Biochemist: The target is a response regulatory domain-containing protein from Aestuariivirga, and the binder is a nanobody.
Target sequence: MEKRLRSARVELLDQCLVVEDDSIIRLDLEQTLKGFGLKHVHGASTLEAAAEIISSSPIRFAVLDYNIGPSNTVAMAEALVASGVPALFLTAYGTSVELPESLSRMQVLAKPFSSELLAEAMLKELGRLSPPAEPDVCDGGCCV
Starting nanobody: EVQLVESGGGLVQAGGSLRLSCVASGIISPNSRMAWYRQPPGNERDWVATILGGYSASADSVKGRFTVSRDNAKNTLYLQMNSLEPEDTATYYCWDNRQGIWGQGTLVTVSS

Computed backbone of the complex, before any changes:
Amino acid sequence: MEKRLRSARVELLDQCLVVEDDSIIRLDLEQTLKGFGLKHVHGASTLEAAAEIISSSPIRFAVLDYNIGPSNTVAMAEALVASGVPALFLTAYGTSVELPESLSRMQVLAKPFSSELLAEAMLKELGRLSPPAEPDVCDGGCCV
Amino acid sequence: EVQLVESGGGLVQAGGSLRLSCVASGIISPNSRMAWYRQPPGNERDWVATILGGYSASADSVKGRFTVSRDNAKNTLYLQMNSLEPEDTATYYCWDNRQGIWGQGTLVTVSS
């Protein structure tokens, strides 16, 4: 039997993951997302650090740099989306992105981008997923 | 206790305009994510547009025709719908993320 906790609903949107290996870009992204009203923005510079954050925190949205070190974030994005966590990719200018069908509709933003473009991409990705459950459903950890 | 009440729906001819309103009966955070969804007859509920703070986005199918806005002083979310098409026929629902609540819906019918 689920409990409804009104104050806990506000915190669901606040749990965001940023995966970006450039520390200056990562800090800028964290500050921009906090400026949107998100309170808990977790930054990771490696896939390993990001995986630890995902396993230990109720992440509700992810901003993923497509390339990270010698690898990319495609598998991580697939796992997040399969678990119901919306995500978007960031790409370097001029980079082609090859995505599997499961991610074919995911938002991809080329760097550099404005705060407005980031917010629009985020809101589109959140909206693209199925509508939230009926009004009695938020139990402190599941609504976006 | 907060409730959302949509209004402004009705019958309109293709090419016409409507403005939907969603009034909250209690205090809604100005930073809460609010959205419009629609449910066409016999189909699932689809996302239409969302507003969060000063930012907004809309589905590609309504881009350029529908505009979401809000008036925090009046606790009201708006959807301005222009250049309406028969495919826009649906029940339109207002949603507030912070409270996890839906309105009861307002029917929009677009005739050819």
């Amino acid at each position: 039997m689920e409990k409804r906790l009104r104050s806990a609903r506000v915190e669901l949107l606040d749990q965001c993951l940023v995966v970006e290996d450039d520390s200056i870009i990562r800090l800028d992204l964290e500050q921009t997302l906090k400026g949107f009203g998100l309170k808990h923005v977790h930054g990771a510079s490696t896939l390993e650090a990001a995986a630890e954050i995902i396993s230990s925190s109720p992440i509700r949205f992810a901003v993923l740099d497509y390339n990270i070190g010698p690898s990319n974030t495609v598998a991580m994005a697939e796992a997040l989306v399969a678990s119901g966590v919306p995500a978007l990719f960031l790409t370097a200018y001029g980079t082609s992105v090859e995505l599997p069908e499961s991610l074919s509709r995911m938002q991809v933003l080329a760097k550099p981008f404005s705060s407005e473009l980031l917010a629009e991409a985020m809101l589109k990705e959140l909206g693209r997923l199925s509508p939230p459950a009926e009004p009695d459903v938020c139990d402190g950890g599941c609504c976006v | 206790e907060v409730q959302l009440v949509e209004s402004g729906g009705g019958l309109v001819q293709a090419g016409g305009s409507l403005r939907l309103s969603c009034v909250a009966s209690g205090i809604i955070s100005p930073n809460s994510r609010m959205a419009w969804y629609r449910q066409p007859p016999g189909n699932e509920r689809d996302w239409v547009a969302t507003i969060l703070g000063g930012y907004s986005a809309s589905a590609d199918s309504v881009k350029g025709r529908f505009t979401v806005s809000r008036d925090n002083a009046k606790n009201t979310l708006y959807l301005q719908m222009n250049s309406l098409e028969p495919e826009d026929t649906a029940t339109y629902y207002c949603w507030d993320n912070r409270q996890g609540i839906w309105g009861q819906g307002t029917l929009v019918t677009v005739s050819s």
All structures and outcomes here are computed, so any effect on binding we mention is a prediction, not a measurement. Numbering is sequential along each chain. The first step makes four edits to the nanobody: p.Arg33Glu in CDR1, and p.Thr50Val, p.Tyr55Leu and p.Ala57Phe in CDR2. Arg33 packs against the target's Leu126, Thr50 grazes Leu123, Tyr55 lies against Phe36, Glu116 and Ala119, and Ala57 touches Glu120 and Leu123. What happens?

Structural biologist: The variant ranks far lower, so the starting design remains the incumbent. The model no longer settles on a placement it trusts, which leaves no new contacts to read. Losing Tyr55's aromatic ring may contribute, but four simultaneous edits can't be separated.

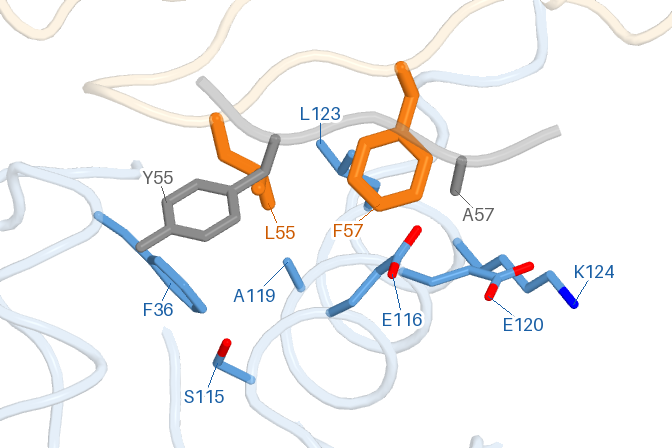
Close-up of p.Tyr55Leu and p.Ala57Phe, with the old side chains gray, the new ones orange and the target's residues, including Phe36, Ala119 and Leu123, blue. These views use one predicted model apiece and draw its polar contacts as dashes; the text goes by what most predictions agree on, which may be fewer bonds.

Biochemist: Next, a pair: p.Arg33Asn and p.Thr50Leu. The old contacts are the same, Arg33 on the target's Leu126 and Thr50 lightly against Leu123.

Structural biologist: This pair is predicted to destabilize the complex by a large margin, and the incumbent stays. Again the binding position is unresolved. Asn33 is shorter than arginine and may cover Leu126 less well, though Leu50 could equally be responsible.

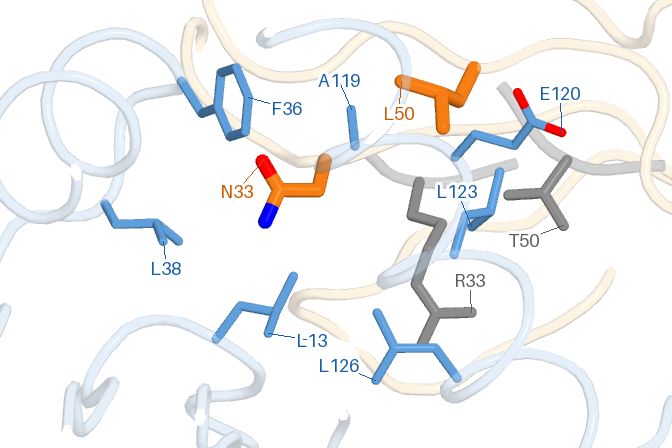
Close-up of p.Arg33Asn and p.Thr50Leu near the target's Leu123 and Leu126.

Biochemist: The third step combines p.Arg33Phe, p.Leu52Arg, p.Tyr55Arg and p.Gln99Tyr. Leu52, in CDR2, packs on the target's Leu123. Gln99, in CDR3, only brushes the target's Arg6. Arg33 and Tyr55 hold their earlier contacts.

Structural biologist: Expected affinity is greatly reduced, and nothing is carried forward. No dependable contacts emerge for any of the four. One plausible cost is Arg52, which would set a charge against greasy Leu123, but the step doesn't isolate it.

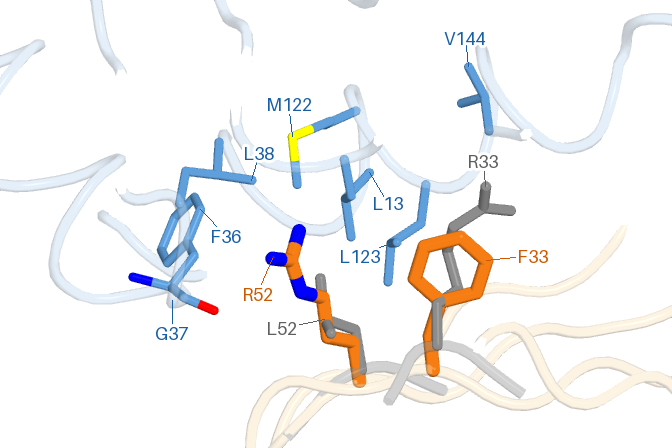
Close-up of p.Leu52Arg and p.Arg33Phe, laid onto the earlier design's pose, near the target's Phe36, Met122 and Leu123.

Biochemist: What about a gentler change at that position, p.Leu52Val, together with p.Ser58Gly? Both are in CDR2. Leu52 packs on the target's Leu123, while Ser58 just skims Lys124.

Structural biologist: It ranks lower, a plain loss rather than a collapse, so the incumbent holds. Val52 still packs on Leu123, and Gly58 still skims Lys124. Valine is smaller than leucine and may fill the space less fully, but the contact pattern barely changes and doesn't settle the matter.

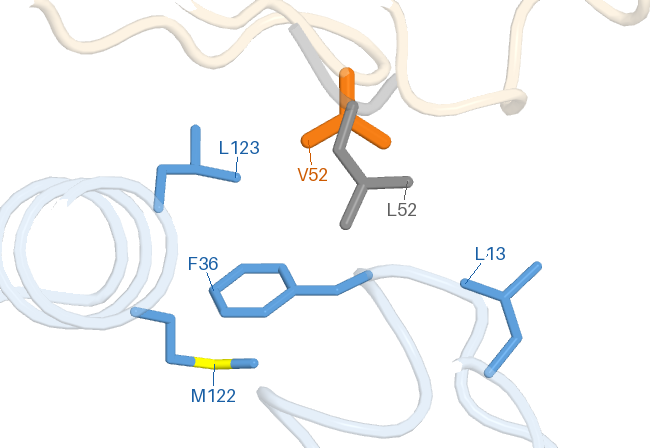
Close-up of p.Leu52Val near the target's Phe36, Met122 and Leu123.

Biochemist: Now a single edit, p.Thr50Val. The threonine makes only a slight contact with the target's Leu123.

Structural biologist: Even alone, it is predicted to destabilize the complex severely. The incumbent is unchanged, and the model loses a trustworthy pose. Valine is close to threonine in size but lacks the hydroxyl, so polarity may matter here. The slight contact with Leu123 doesn't explain so large a drop. This edit was also in the first step, where it could have been enough to cause the loss.

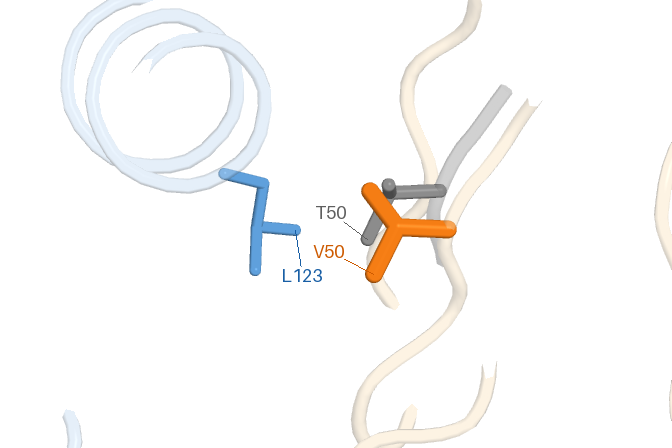
Close-up of p.Thr50Val beside the target's Leu123.

Biochemist: Then p.Leu52Lys with p.Ala57Gly, both in CDR2. Leu52 packs on the target's Leu123, and Ala57 on Glu120 and Leu123.

Structural biologist: The pair ranks far lower and is dropped. Neither new residue has a reliable position. Lys52 would bring a positive charge to a hydrophobic contact, a likely penalty, but Gly57 also removes a small side chain from the same area.

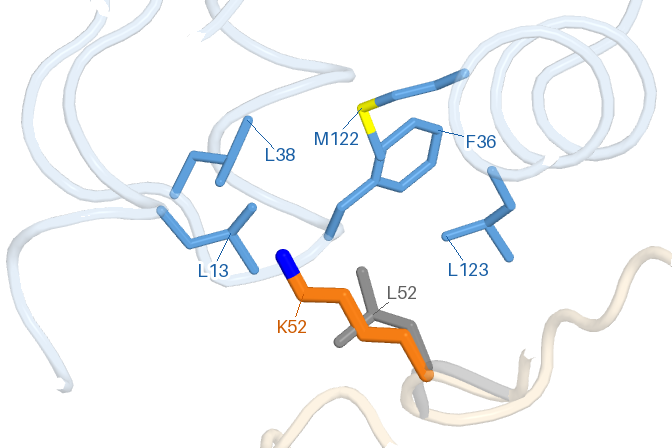
Close-up of p.Leu52Lys, laid onto the earlier design's pose, near the target's Phe36, Met122 and Leu123.

Biochemist: Next come p.Tyr55Glu and p.Gln99Pro. Tyr55 spans the target's Phe36, Glu116 and Ala119; Gln99 lightly touches Arg6.

Structural biologist: A large reduction in affinity is expected, and the incumbent stands. The modelled interface isn't dependable enough to list contacts. Glu55 would lose the aromatic ring and bring negative charge near the target's Glu116, which probably repels it. Pro99's share is unknown.

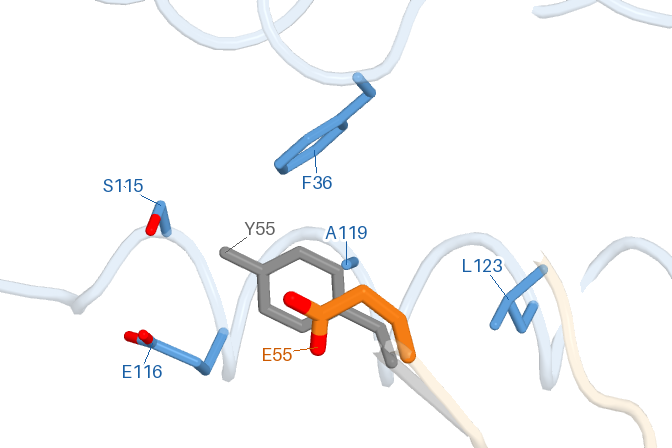
Close-up of p.Tyr55Glu near the target's Phe36, Glu116 and Ala119.

Biochemist: Four more together: p.Arg33Lys, p.Leu52Met, p.Tyr55Ser and p.Arg98Thr. Arg98, in CDR3, packs on the target's Val10. The others still contact Leu126, Leu123, and the Phe36, Glu116 and Ala119 patch, respectively.

Structural biologist: This set ranks far lower, so none of it is kept. The new contacts can't be assigned. Lys33 and Met52 are fairly conservative, whereas Ser55 gives up most of a large aromatic side chain. That makes it a reasonable suspect, not a proven cause.

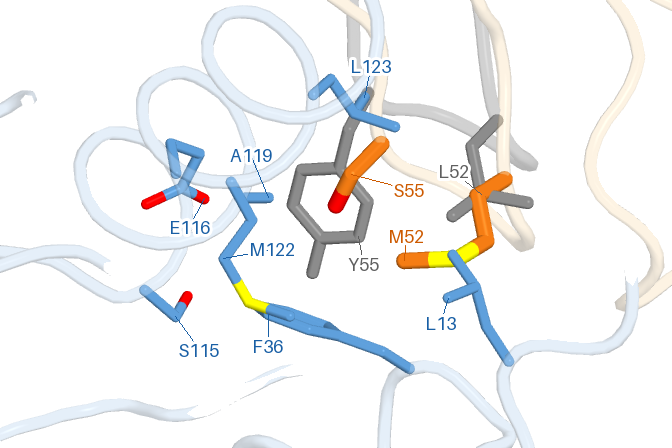
Close-up of p.Tyr55Ser and p.Leu52Met near the target's Phe36, Glu116, Ala119 and Leu123.

Biochemist: And p.Arg33Tyr, p.Leu52Ile, p.Tyr55Asn and p.Gln99Tyr? The original side chains touch the target's Leu126, Leu123, the Phe36 patch and, faintly, Arg6.

Structural biologist: The complex is predicted to be strongly destabilized, and the incumbent remains. Once more, no placement is convincing. Asn55 is small and polar where an aromatic ring had lain against Phe36, which may hurt, but the four effects are tangled.

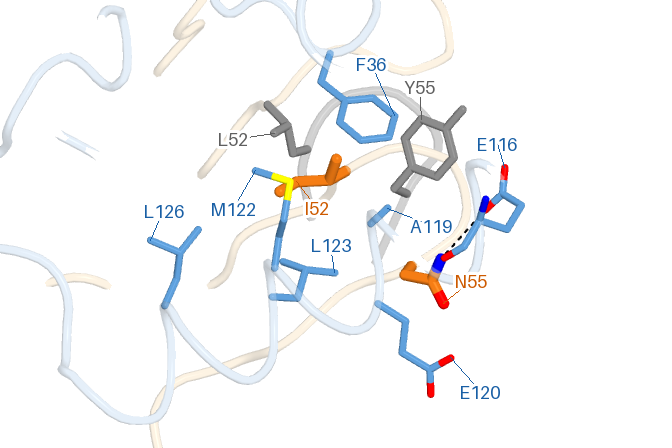
Close-up of p.Tyr55Asn and p.Leu52Ile near the target's Phe36, Glu116, Ala119 and Leu123.

Biochemist: Consider p.Gly53Arg and p.Ser58Tyr, again in CDR2. Gly53 has no steady contact with the target, and Ser58 skims Lys124.

Structural biologist: This pair ranks higher and becomes the incumbent, with both edits carried forward. Arg53 now packs on the target's Phe36, while Tyr58 still only skims Lys124. The likely gain is a long side chain reaching Phe36 where glycine had none to offer, though Tyr58 may also help.

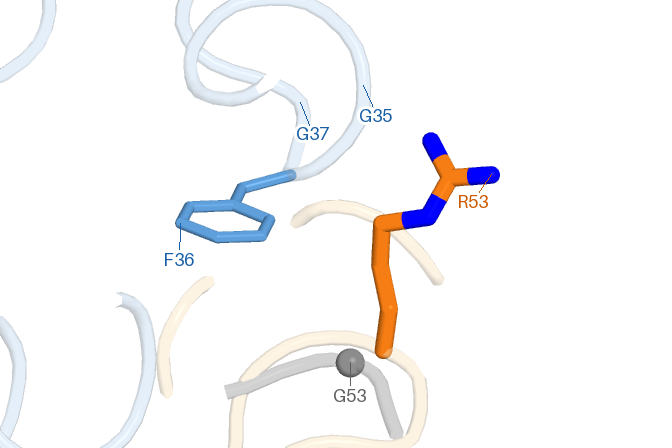
Close-up of p.Gly53Arg near the target's Gly35, Phe36 and Gly37.

Biochemist: From that design, the edits are p.Leu52Ile, p.Arg53Phe, p.Tyr55Arg and p.Trp95Tyr. Leu52 packs on the target's Leu123, Arg53 on Phe36, Tyr55 on Phe36, Glu116 and Ala119, and CDR3's Trp95 on Pro131.

Structural biologist: Affinity is expected to fall sharply, so the incumbent keeps Arg53 and Tyr58. The model offers no firm contacts for the replacements. Arg55 trades an aromatic ring for a charged chain, a possible cost, but three other contact residues change as well.

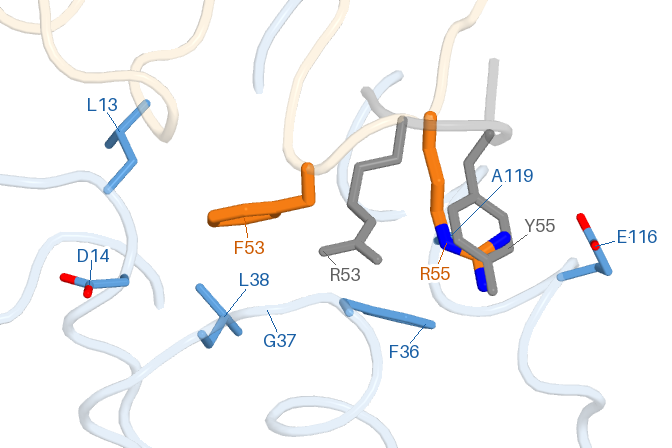
Close-up of p.Tyr55Arg and p.Arg53Phe near the target's Phe36, Glu116 and Ala119.

Biochemist: A single edit in CDR3 follows, p.Arg98Ala. Arg98 packs on the target's Val10.

Structural biologist: Predicted affinity is about the same, and the incumbent is retained. Ala98 merely brushes Leu12. The arginine's contact with Val10 therefore seems to contribute little in this pose.

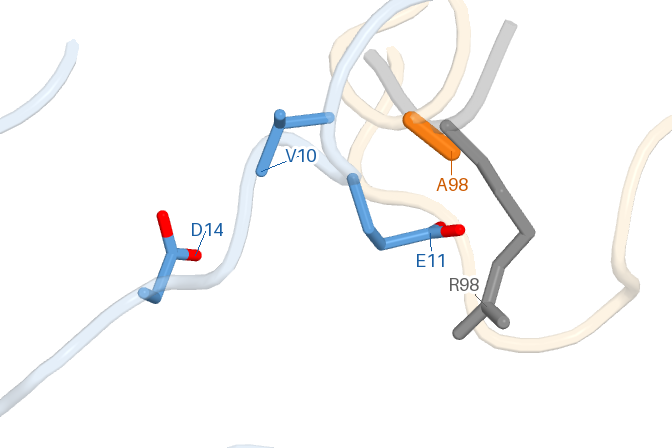
Close-up of p.Arg98Ala near the target's Val10, Glu11 and Asp14.

Biochemist: Another single edit, p.Ala57Ser in CDR2. Ala57 packs on the target's Glu120 and Leu123.

Structural biologist: It ranks lower, and alanine stays. Yet Ser57 keeps both packing contacts, and its side chain adds a hydrogen bond to the backbone of Glu120. Perhaps placing a polar hydroxyl next to Leu123 costs more than that bond returns. An extra hydrogen bond doesn't guarantee a better prediction.

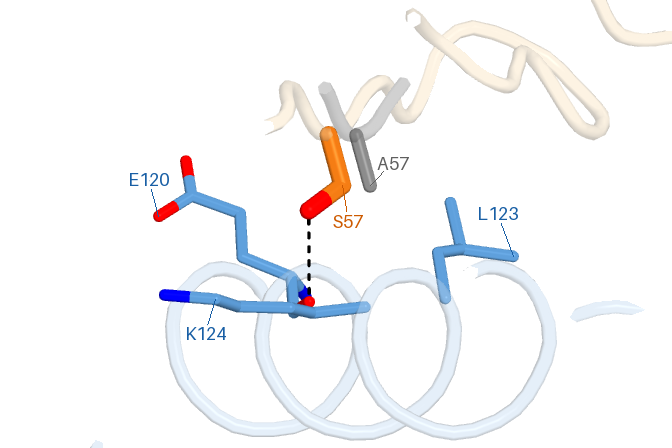
Close-up of p.Ala57Ser near the target's Glu120, Leu123 and Lys124.

Biochemist: Now p.Leu52Val, p.Tyr55Leu, p.Tyr58Asp and p.Gly100Ala. Leu52 packs on the target's Leu123, Tyr55 on Phe36, Glu116 and Ala119. Tyr58 skims Lys124, and CDR3's Gly100 grazes Arg6.

Structural biologist: The set is predicted to destabilize the complex greatly, and the incumbent survives. This time the contacts are readable. Val52 stays on Leu123, but Leu55 keeps only Ala119, and unedited Arg53 loses Phe36. Asp58 still skims Lys124; Ala100 grazes Pro135. Weaker cover over Phe36 probably matters, whichever edit causes it.

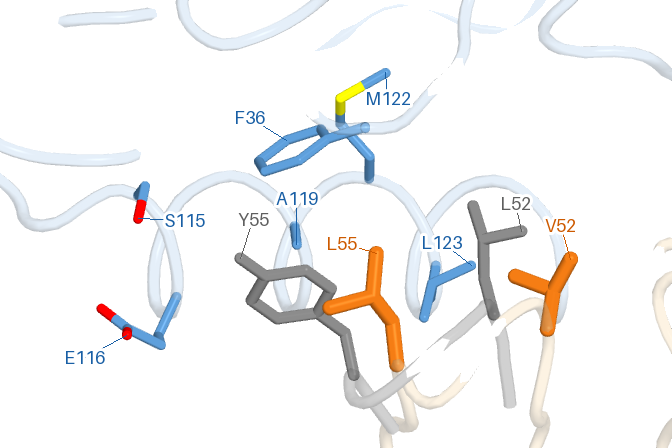
Close-up of p.Tyr55Leu and p.Leu52Val near the target's Phe36, Glu116, Ala119 and Leu123.

Biochemist: What does p.Ile101Asn do, alone in CDR3? Ile101 grazes the target's Arg6.

Structural biologist: Very little: the ranking is about level, and the incumbent is kept. Asn101 has no lasting target contact. The light touch on Arg6 was apparently worth little.

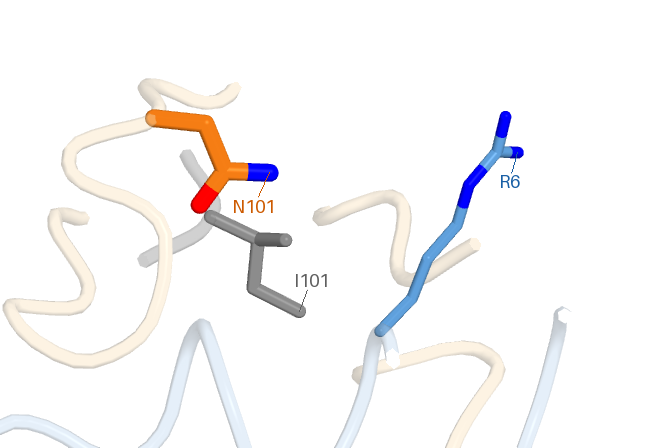
Close-up of p.Ile101Asn near the target's Arg6.

Biochemist: Next, p.Thr50Tyr, p.Arg53Tyr, p.Ser56Lys and p.Gly100Met. In the incumbent, Thr50 packs on the target's Leu123, Arg53 on Phe36, Ser56 skims Glu120 and Leu123, and Gly100 grazes Arg6.

Structural biologist: This variant ranks far lower and is discarded. The prediction gives no trustworthy arrangement. Tyr50 is much bulkier than threonine and may crowd the surface around Leu123, but the other edits could contribute.

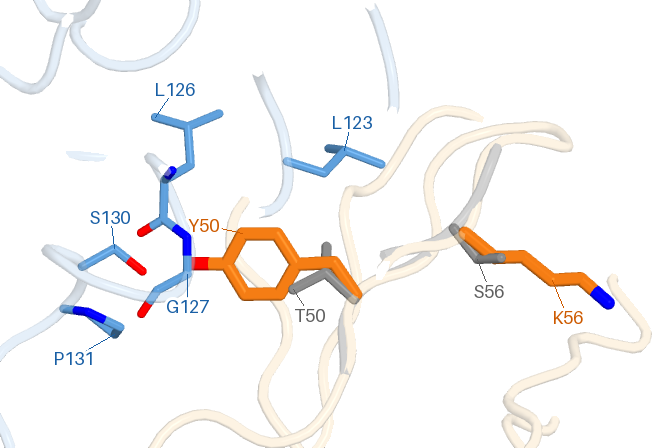
Close-up of p.Thr50Tyr and p.Ser56Lys, laid onto the earlier design's pose, near the target's Leu123, Leu126 and Gly127.

Biochemist: Back to one edit: p.Asn97Phe in CDR3. Asn97 packs on the target's Leu13.

Structural biologist: It is expected to enhance affinity, and Phe97 joins Arg53 and Tyr58 in the new incumbent. Phe97 packs on Pro132. Elsewhere, the nanobody's Arg45 gains Pro131 and Trp102 gains Glu134, while Arg33 loses Leu126 and Arg98 loses Val10. A hydrophobic aromatic ring probably suits this proline-rich surface better than a polar amide.

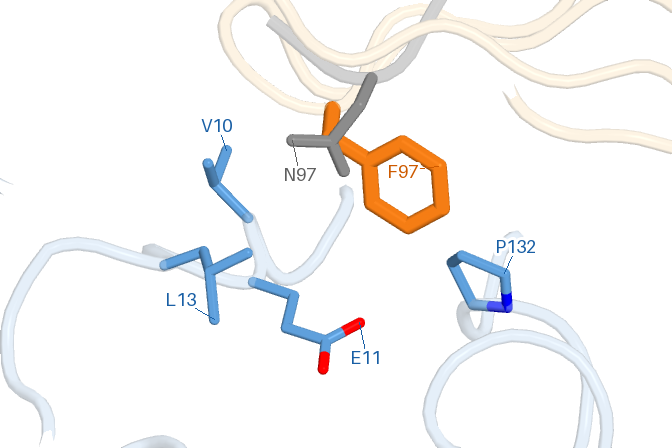
Close-up of p.Asn97Phe near the target's Leu13 and Pro132.

Biochemist: From there, p.Arg33Ile, p.Arg53Gln, p.Gly54Gln and p.Ser56Thr. Arg33 now forms a salt bridge with the target's Glu11 and packs on Leu13. Arg53 packs on Phe36, Gly54 has no steady contact, and Ser56 skims Glu120 and Leu123.

Structural biologist: The combination ranks higher, and all four edits are carried forward. The nanobody shifts on the target. Ile33 gives up the salt bridge but packs on Leu13 and Leu126. Gln53 keeps Phe36 and adds a side-chain hydrogen bond to the backbone of Gly35. Gln54 still has no steady contact, and Thr56 still only skims its neighbors. Asn31 gains Gly37, Leu52 gains Phe36, and Tyr37 gains a hydrogen bond to the backbone of Gly127; Arg45 loses Pro131, and Asp60 loses its salt bridge with Lys124. Hydrophobic Ile33 probably fits the two leucines well, but no edit can claim the gain alone.

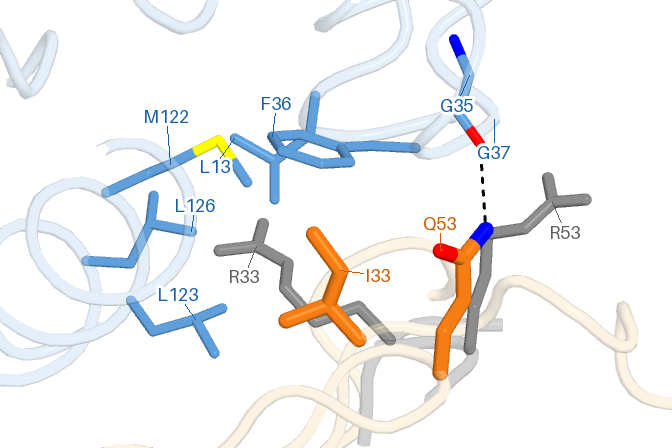
Close-up of p.Arg33Ile and p.Arg53Gln near the target's Leu13, Gly35, Phe36 and Leu126.

Biochemist: So which design finishes best?

Structural biologist: That last one, which ranks far above the start and has a confidently modelled interface. It carries Ile33, Gln53, Gln54, Thr56, Tyr58 and Phe97.
Final nanobody: EVQLVESGGGLVQAGGSLRLSCVASGIISPNSIMAWYRQPPGNERDWVATILQQYTAYADSVKGRFTVSRDNAKNTLYLQMNSLEPEDTATYYCWDFRQGIWGQGTLVTVSS

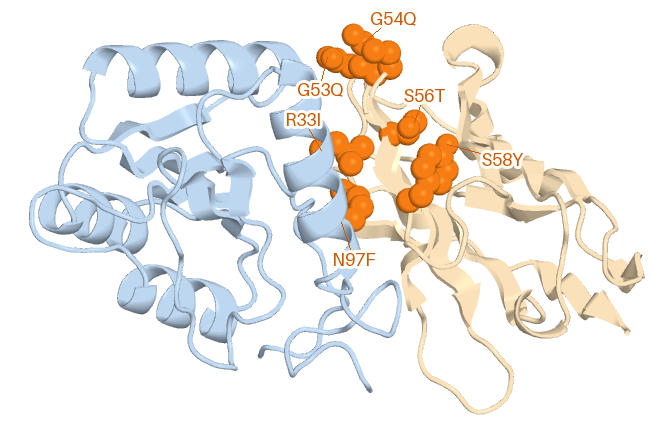
The whole final complex, with the target pale blue, the nanobody pale orange and the side chains that differ from the start shown as orange spheres.

Biochemist: What does this target want from a binder?

Structural biologist: The predictions favor a largely hydrophobic surface with a few well-placed polar groups. In CDR2, they favor Leu52 against the target's Phe36 and Leu123, and Tyr55 across Phe36, Glu116 and Ala119. Every replacement tried at either position sits in a losing set, but always beside other edits, so the case is suggestive. Thr50 is firmer: valine alone is sharply unfavorable, and the sets with leucine or tyrosine also fail. Ala57 should stay small and nonpolar, since serine alone ranks lower.

At position 53, a side chain that reaches Phe36 looks useful. Arginine and then glutamine appear in winning sets, while phenylalanine and tyrosine appear only in losing ones. At position 33, isoleucine suits Leu13 and Leu126 in the final pose, though its own contribution is untested. In CDR3, Phe97 has the clearest support, because it improves the prediction alone, and Trp95 packs on Leu12, Pro131 and Pro132. The framework's Tyr37, Trp47 and Trp102 complete the contact surface.

What to avoid, on these predictions, is charge at position 52, loss of the ring at 55, and any of the replacements tried at 50. Positions 98 and 101 looked tolerant when tested singly, but that was before the pose shifted. Arg98 now makes a side-chain hydrogen bond to the backbone of Gly37, so its tolerance would need checking again.